A phenylalanine exposed on a helix marks the binding site on this Flavobacterium DUF7793 domain-containing protein, the target of a 65-residue minibinder. All structures and binding outcomes described here are computed, not measured.

Target sequence: MIMIENDNYKLWIDNGLLFSVFKKPTNMTLEDAKSAIELRHSISNNQRQYWCMDLRNLKDTSDEAKKYIDENGEEFLHACAMIVNSHLMKFMVKGFNRMKNRKIPIEIFSSETDAVNWLNKMKERKD

Starting binder sequence: SEADIIDEGDKKLYAVVEKTMREGLKNPGIRKVIRMAQDLAAAVKNPEKKQYYLNLIPEFRAKLQ

Predicted complex (target, then binder):
Amino acid sequence: MIMIENDNYKLWIDNGLLFSVFKKPTNMTLEDAKSAIELRHSISNNQRQYWCMDLRNLKDTSDEAKKYIDENGEEFLHACAMIVNSHLMKFMVKGFNRMKNRKIPIEIFSSETDAVNWLNKMKERKD
Amino acid sequence: SEADIIDEGDKKLYAVVEKTMREGLKNPGIRKVIRMAQDLAAAVKNPEKKQYYLNLIPEFRAKLQ
């Protein structure tokens, strides 16, 4: 299992999917966003990924971090499934993604199982 | 159209929610979020979109001081 991490963020590849989690409750700064994207690009090894993104420990994201993610966050991806655990977070994530012209499919889930199932279906259609 | 009203309403609600969180979840901001969610839910016909707005209300009521 290939894995990379910093103080508050962890990514790994398992069964052909990219996973990430926030290791602790996080208010994401611009520097956090830069570090997270750099780690994701590094572990992707120039290959597009099906990304299972666990957002359940993400508490807030600064305006500067949101801008950076918008401008730099879609490279090396086929699709992204986002996992949230509250209606508020789901609303916030949908609002962020709706205001942008996304180039890849993005879907929001309340469980890892549903997110993984969706990503595997996306991979099968690509074939 | 209803799609245009929902899209603009979503943007306005998102801005008020974001501001309320940034300001520390004070009661006037929380009450404004609840009111806007109720108004948007009443304005839409699609049951899933209506529930999408209604789901915010208990979470914000729980934050009242």
């Amino acid at each position: 299992m290939i894995m990379i991490e910093n103080d508050n963020y962890k990514l790994w590849i398992d069964n052909g999917l990219l996973f990430s989690v926030f290791k602790k409750p996080t208010n994401m700064t611009l520097e956090d966003a830069k570090s997270a994207i750099e780690l994701r690009h590094s572990i992707s090894n120039n290959q597009r990924q099906y990304w299972c993104m666990d957002l359940r420990n993400l508490k807030d994201t600064s305006d500067e971090a949101k801008k950076y993610i918008d401008e730099n966050g879609e490279e090396f991806l086929h699709a992204c499934a986002m996992i949230v655990n509250s209606h508020l977070m789901k609303f916030m994530v949908k609002g962020f993604n709706r205001m942008k012209n996304r180039k890849i499919p993005i879907e929001i889930f309340s469980s890892e199982t549903d997110a993984v199932n969706w990503l595997n279906k996306m991979k099968e259609r690509k074939d | 159209s209803e799609a245009d009203i929902i899209d603009e309403g979503d943007k306005k609600l998102y801005a008020v929610v974001e501001k309320t969180m940034r300001e520390g979840l004070k009661n006037p901001g929380i009450r404004k979020v609840i009111r806007m969610a109720q108004d948007l839910a009443a304005a839409v016909k699609n049951p899933e979109k209506k529930q999408y707005y209604l789901n915010l209300i208990p979470e914000f009521r729980a934050k009242l001081q």

That phenylalanine, Phe91, forms a nonpolar patch with target Leu88, Met92, Gly95 and Met99, bordered by His87, Lys94, Arg98, Asp63 and Lys66. The binder meets it with helices 1 and 3. Each step mutates the reference, meaning the best design so far, and is compared with it.

## Step 1: Positions 13 and 56

Mutating leucine 13 to tyrosine and leucine 56 to phenylalanine gives a far poorer predicted binder. In the reference, these leucines reach target Phe91 from helices 1 and 3, whereas the variant cannot be placed reliably. Larger rings may crowd Phe91, though neither mutation is tested alone. Both leucines stay.

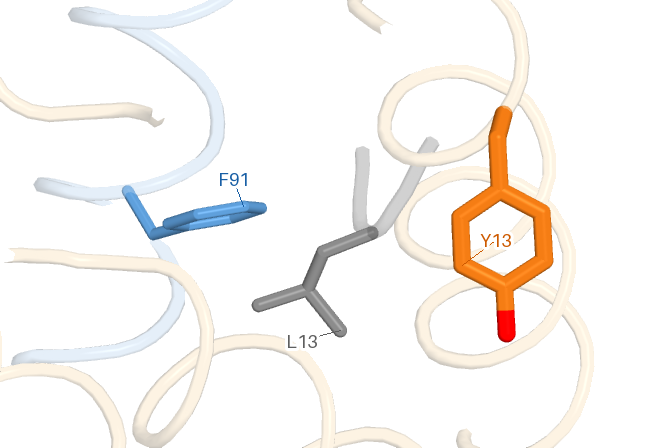
Leucine 13 to tyrosine beside target Phe91, overlaid on the reference pose, with the old side chain gray, the new one orange and target residues blue. Only one of the repeated predictions is pictured each time, with dashes for its possible hydrogen bonds; the discussion ignores those that don't recur across predictions.

## Step 2: Positions 52 and 55

Together, tyrosine 52 to glutamate and asparagine 55 to aspartate are predicted to impair binding. On helix 3, Tyr52 lies against target Phe91 and Lys94, and Asn55 against target His87. The variant's binding mode is uncertain, and it is set aside. Two carboxylates a turn apart may repel each other or be costly to shield from water.

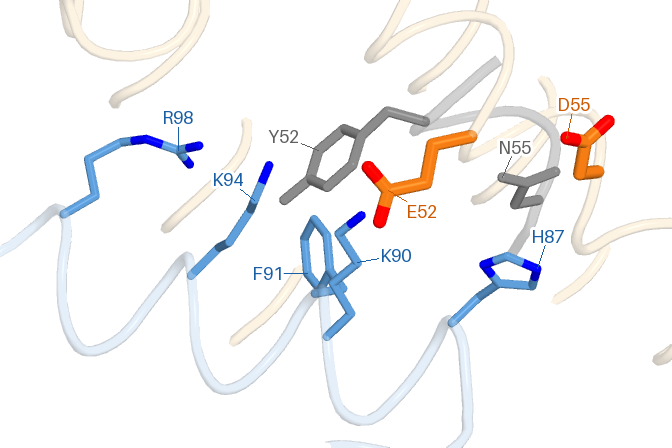
Tyrosine 52 to glutamate and asparagine 55 to aspartate, overlaid on the reference pose near target His87, Phe91 and Lys94.

## Step 3: Positions 18 and 60

The variant combining glutamate 18 to isoleucine with phenylalanine 60 to valine is predicted to bind much worse. Glu18 on helix 1 only grazes target Lys66 and Met92, while Phe60 on helix 3 covers target Leu88. No dependable complex emerges after mutation. Valine may be too short to cover Leu88, and the lost charge may also matter. The reference stands.

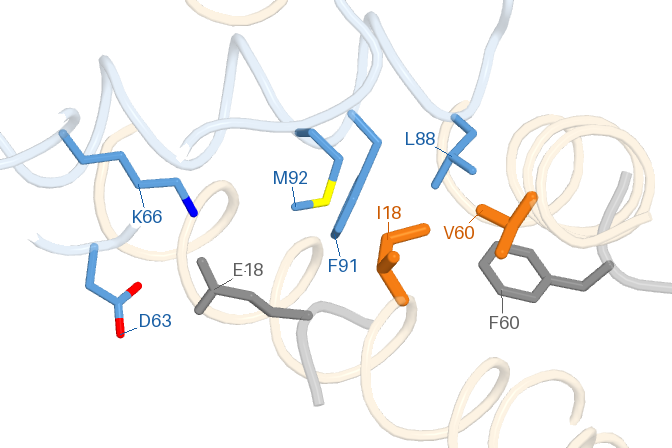
Glutamate 18 to isoleucine and phenylalanine 60 to valine, overlaid on the reference pose near target Lys66, Leu88 and Met92.

## Step 4: Position 18

On its own, glutamate 18 to tryptophan is predicted to destabilize the complex severely. The glutamate's light contact with target Lys66 and Met92 hardly explains so large an effect, and the tryptophan's contacts cannot be assigned. A bulky neutral ring plausibly suits this charged rim poorly. Glu18 is retained.

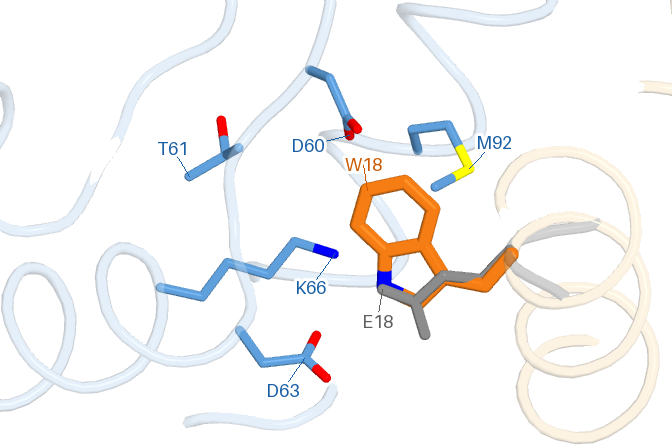
Glutamate 18 to tryptophan, overlaid on the reference pose near target Asp63, Lys66 and Met92.

## Step 5: Position 6

Changing isoleucine 6 to phenylalanine is predicted to improve binding. Ile6, in the loop before helix 1, has no lasting contact with the target, but Phe6 rests against target Gly95, Arg98 and Met99. Glycine has no side chain and leaves a shallow hollow on a helix, which the longer, flat ring probably covers. This variant becomes the reference.

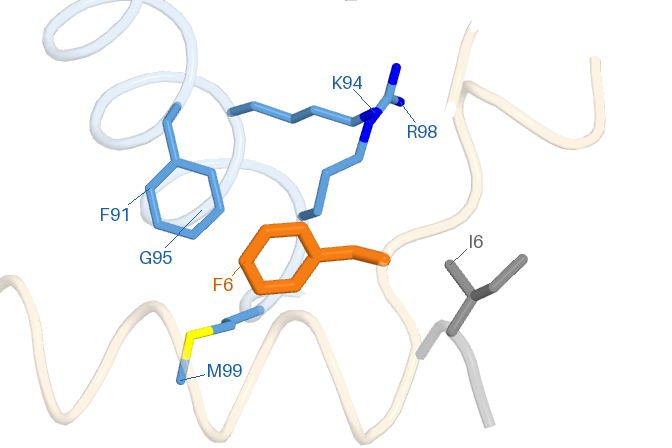
Isoleucine 6 to phenylalanine near target Gly95, Arg98 and Met99, with the old binder overlaid on the new pose.

## Step 6: Positions 4 and 55

Pairing aspartate 4 to tryptophan with asparagine 55 to tyrosine yields a much poorer predicted binder. Loop residue Asp4 sits near the like charge of target Glu107, and Asn55 now touches and hydrogen-bonds to target His87. The variant finds no reliable orientation and is dropped. Any relief of repulsion seems outweighed, perhaps by the added bulk or the loss of that hydrogen bond.

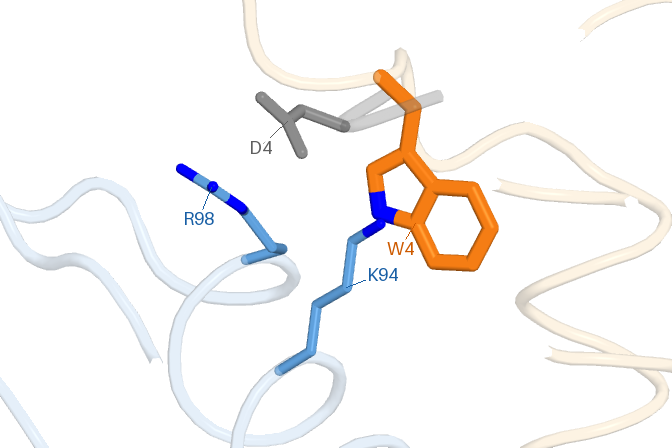
Aspartate 4 to tryptophan, overlaid on the reference pose near target Lys94 and Arg98.

## Step 7: Position 14

Mutation of tyrosine 14 to isoleucine is predicted to impair binding greatly. From helix 1, Tyr14 spans target Phe91, Met92, Gly95 and Met99, the middle of the nonpolar patch. With isoleucine, the binder's placement becomes uncertain. A shorter, branched side chain probably cannot cover the same surface, and Tyr14 stays.

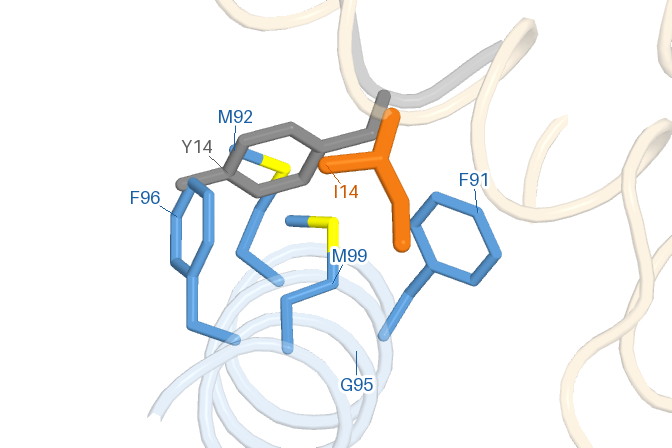
Tyrosine 14 to isoleucine, with target Phe91, Met92, Gly95, Phe96 and Met99.

## Step 8: Position 17

The mutation valine 17 to isoleucine is predicted to stabilize the complex. Val17 on helix 1 touches target Phe91 and Met92; Ile17 keeps both and also reaches Leu88, suggesting that its extra carbon fills a small gap. Elsewhere, binder Phe6 gains contact with target Phe91 and binder Lys11 with target Met99, while binder Met21 leaves Leu88. Ile17 joins Phe6 in the reference.

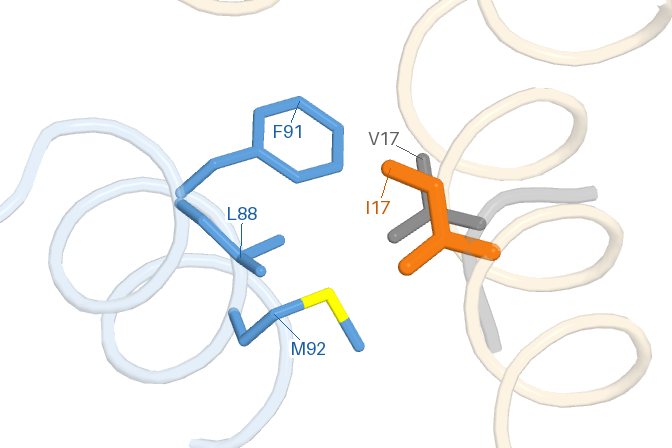
Valine 17 to isoleucine, with target Leu88, Phe91 and Met92.

## Step 9: Position 22

Changing arginine 22 to leucine produces a design predicted to bind far worse. Neither side chain at this helix 1 position holds a steady target contact, although Arg22 pairs with target Asp63 in the starting design. The losses occur elsewhere: binder Glu18 gives up the salt bridge it now makes with target Lys66, and binder Lys11 and Ile17 part from target Met99 and Leu88, respectively. A positive charge here may help align the helix. The leucine is not kept.

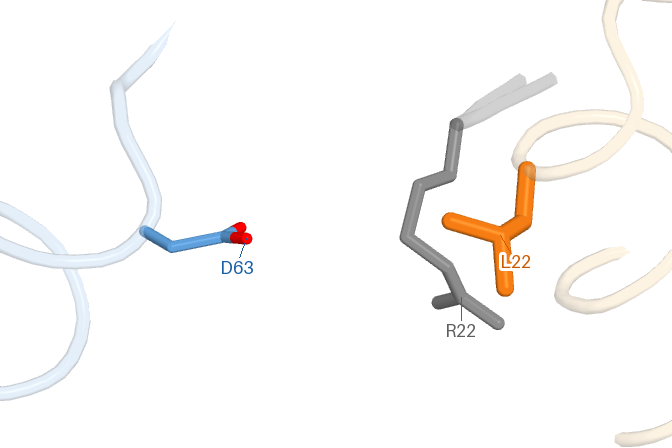
Arginine 22 to leucine, with target Asp63.

## Step 10: Positions 14 and 19

Tyrosine 14 to phenylalanine, made with lysine 19 to glutamate, is predicted to destabilize the complex strongly. Tyr14 lies across the target's nonpolar patch, while Lys19 on the same helix has no persistent partner on the target. The variant cannot be positioned with confidence. The missing hydroxyl, the reversed charge or both could be responsible, and neither mutation is carried forward.

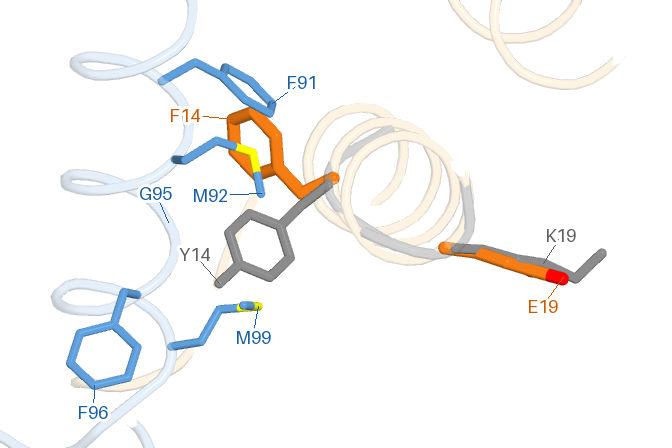
Tyrosine 14 to phenylalanine and lysine 19 to glutamate, overlaid on the reference pose with target Phe91, Met92, Gly95 and Met99.

## Step 11: Position 59

Converting glutamate 59 to asparagine makes a far poorer predicted binder. Glu59 on helix 3 lies against target Ser86 and His87 and hydrogen-bonds to the backbone of His87 and Leu88. A carboxylate suits the free backbone amides at the start of a helix. Shorter, neutral asparagine probably cannot cap them as well, and the variant has no well-defined complex. Glu59 remains.

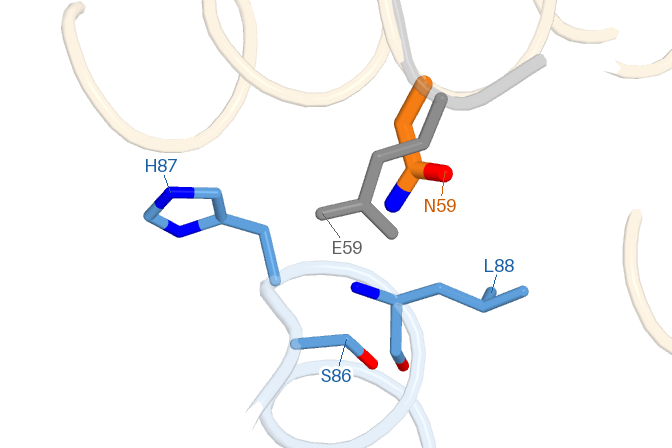
Glutamate 59 to asparagine, overlaid on the reference pose near target Ser86, His87 and Leu88.

## Step 12: Position 15

Alanine 15 to leucine is predicted to impair binding severely. Ala15 on helix 1 makes no regular target contact, and leucine only brushes target Met99. Meanwhile, binder Ala3 loses a backbone hydrogen bond to target Lys94, and binder Ile17 separates from target Leu88. The added bulk may shift the binder for little return. Alanine is kept.

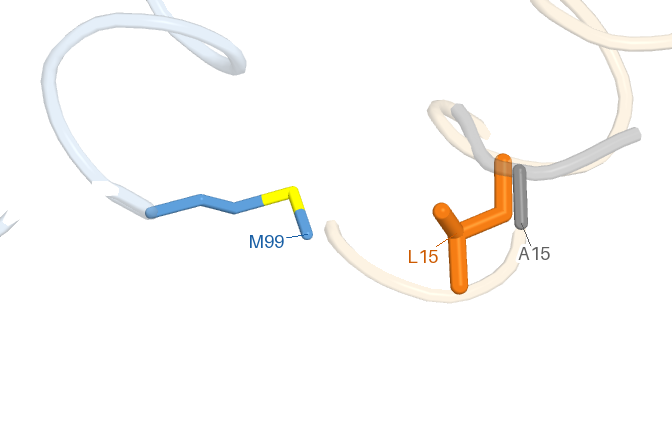
Alanine 15 to leucine, with target Met99.

## Step 13: Position 14

With tyrosine 14 to arginine, the design is predicted to bind much worse. The ring that covers target Phe91, Met92, Gly95 and Met99 is gone, and no trustworthy arrangement replaces it. A flexible cation is probably ill suited to a nonpolar surface flanked by target Lys94 and Arg98. The reference is unchanged.

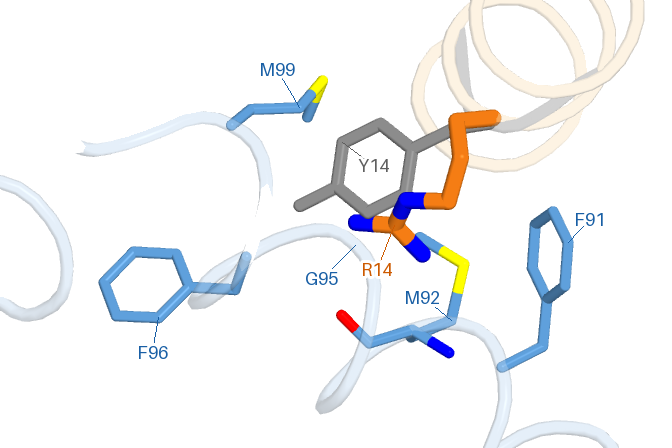
Tyrosine 14 to arginine, overlaid on the reference pose near target Phe91, Met92, Gly95 and Met99.

## Step 14: Positions 17 and 55

Combining isoleucine 17 to alanine with asparagine 55 to glutamine is predicted to destabilize the complex greatly. Ile17 contacts target Leu88, Phe91 and Met92, and Asn55 leans on target His87; the new residues' contacts are unresolved. Alanine likely leaves a cavity in the nonpolar interface, though the longer glutamine may contribute. Both mutations are discarded.

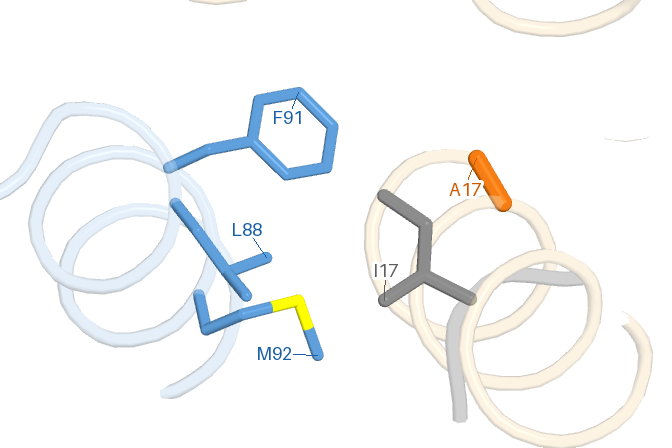
Isoleucine 17 to alanine, overlaid on the reference pose near target Leu88, Phe91 and Met92.

## Step 15: Positions 5 and 14

The variant carrying isoleucine 5 to threonine and tyrosine 14 to phenylalanine is a far poorer predicted binder. Loop residue Ile5 has no stable target contact, unlike Tyr14 on the central patch, and the variant's placement is unreliable. Sharing phenylalanine and a similar outcome with step 10, it suggests that the tyrosine hydroxyl matters. However, neither step isolates that mutation, and no modelled hydrogen bond to the target explains it. The reference holds.

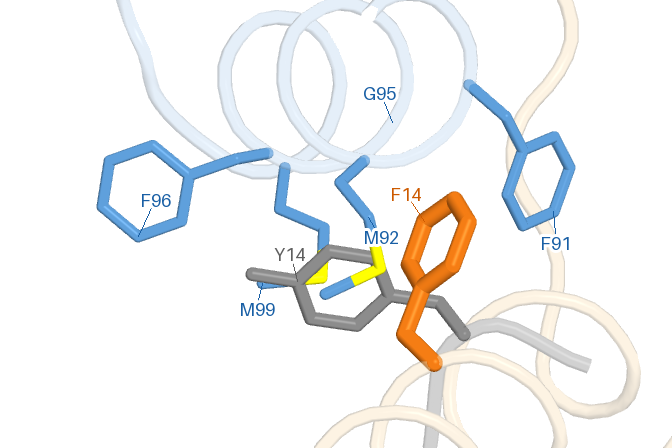
Tyrosine 14 to phenylalanine, with target Phe91, Met92, Gly95, Phe96 and Met99.

## Step 16: Positions 22 and 52

Arginine 22 to lysine and tyrosine 52 to asparagine together give a better predicted binder. Lys22 forms a salt bridge with target Asp63, which Arg22 does not sustain in the reference. Asn52 gives up the tyrosine's contacts with target Phe91 and Lys94, while binder Asp4 gains a backbone hydrogen bond to target Arg98. The salt bridge may anchor helix 1, and the smaller asparagine may let the loop settle, but their contributions cannot be separated. Both mutations enter the reference.

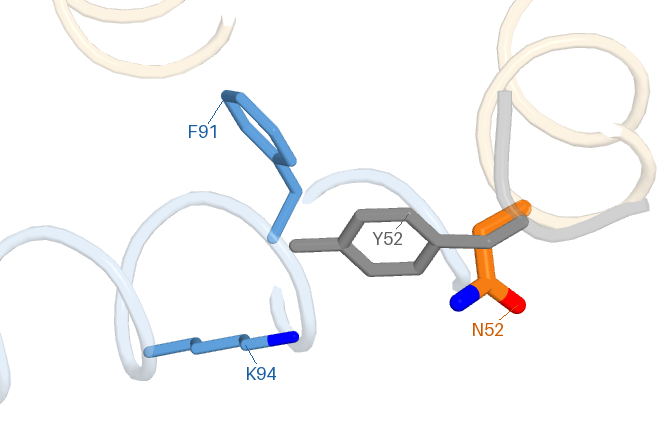
Tyrosine 52 to asparagine, with target Phe91 and Lys94.

## Step 17: Positions 17 and 18

Mutating isoleucine 17 to tryptophan and glutamate 18 to histidine is predicted to impair binding sharply. Trp17 still touches target Leu88 and Met92 but loses Phe91. His18 has no steady contact, so the salt bridge to target Lys66 disappears along with the like-charge approach to Asp63. Binder Asp4, Met21 and Glu59 gain contacts with target Lys94, Met92 and Leu88, respectively, while binder Phe6 loses target Met99. An oversized ring may displace the helix, and the lost salt bridge may add to the cost. Neither mutation is kept.

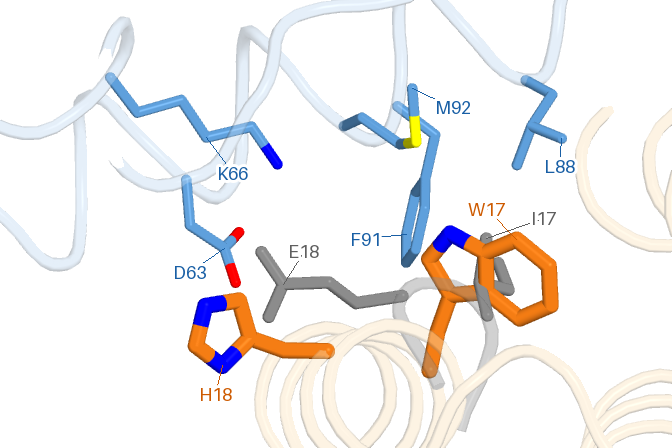
Isoleucine 17 to tryptophan and glutamate 18 to histidine, with target Asp63, Lys66, Leu88, Phe91 and Met92.

## Final design and target preferences

The best design comes from step 16 and is predicted to bind far better than the start. It carries isoleucine 6 to phenylalanine, valine 17 to isoleucine, arginine 22 to lysine and tyrosine 52 to asparagine.

Final binder sequence: SEADIFDEGDKKLYAVIEKTMKEGLKNPGIRKVIRMAQDLAAAVKNPEKKQNYLNLIPEFRAKLQ

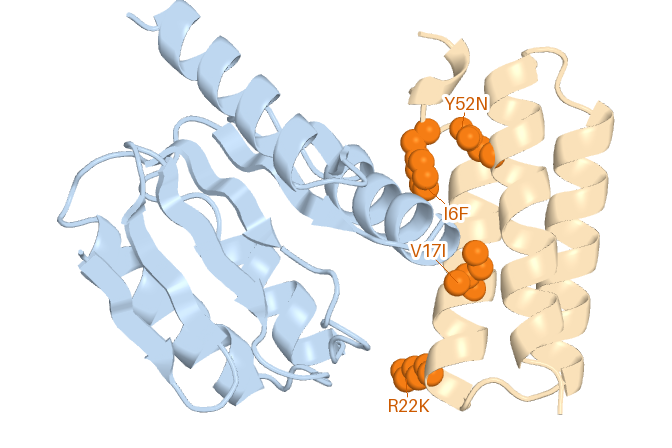
The final complex, with the target pale blue, the binder pale orange and side chains that differ from the start as orange spheres.

The predictions favor closely fitted nonpolar side chains around target Phe91. On the binder, these are tyrosine at 14, isoleucine at 17 and an aromatic ring at 6 over target Gly95, supported by leucines at 13 and 56 and by phenylalanine at 60 against target Leu88. At the edges, they favor binder Glu59 capping the target helix at His87 and Leu88, and binder Glu18 and Lys22 opposite target Lys66 and Asp63, respectively. Binder position 52 need not be aromatic.

The predictions argue against replacing binder Tyr14, exchanging Glu59 for a shorter neutral residue, or placing large hydrophobic side chains at 15, 18 or 22. Paired mutations suggest, less firmly, avoiding very small or very large residues at 17, aromatic rings at 13 and 56, a small residue at 60, and replacement of Asn55.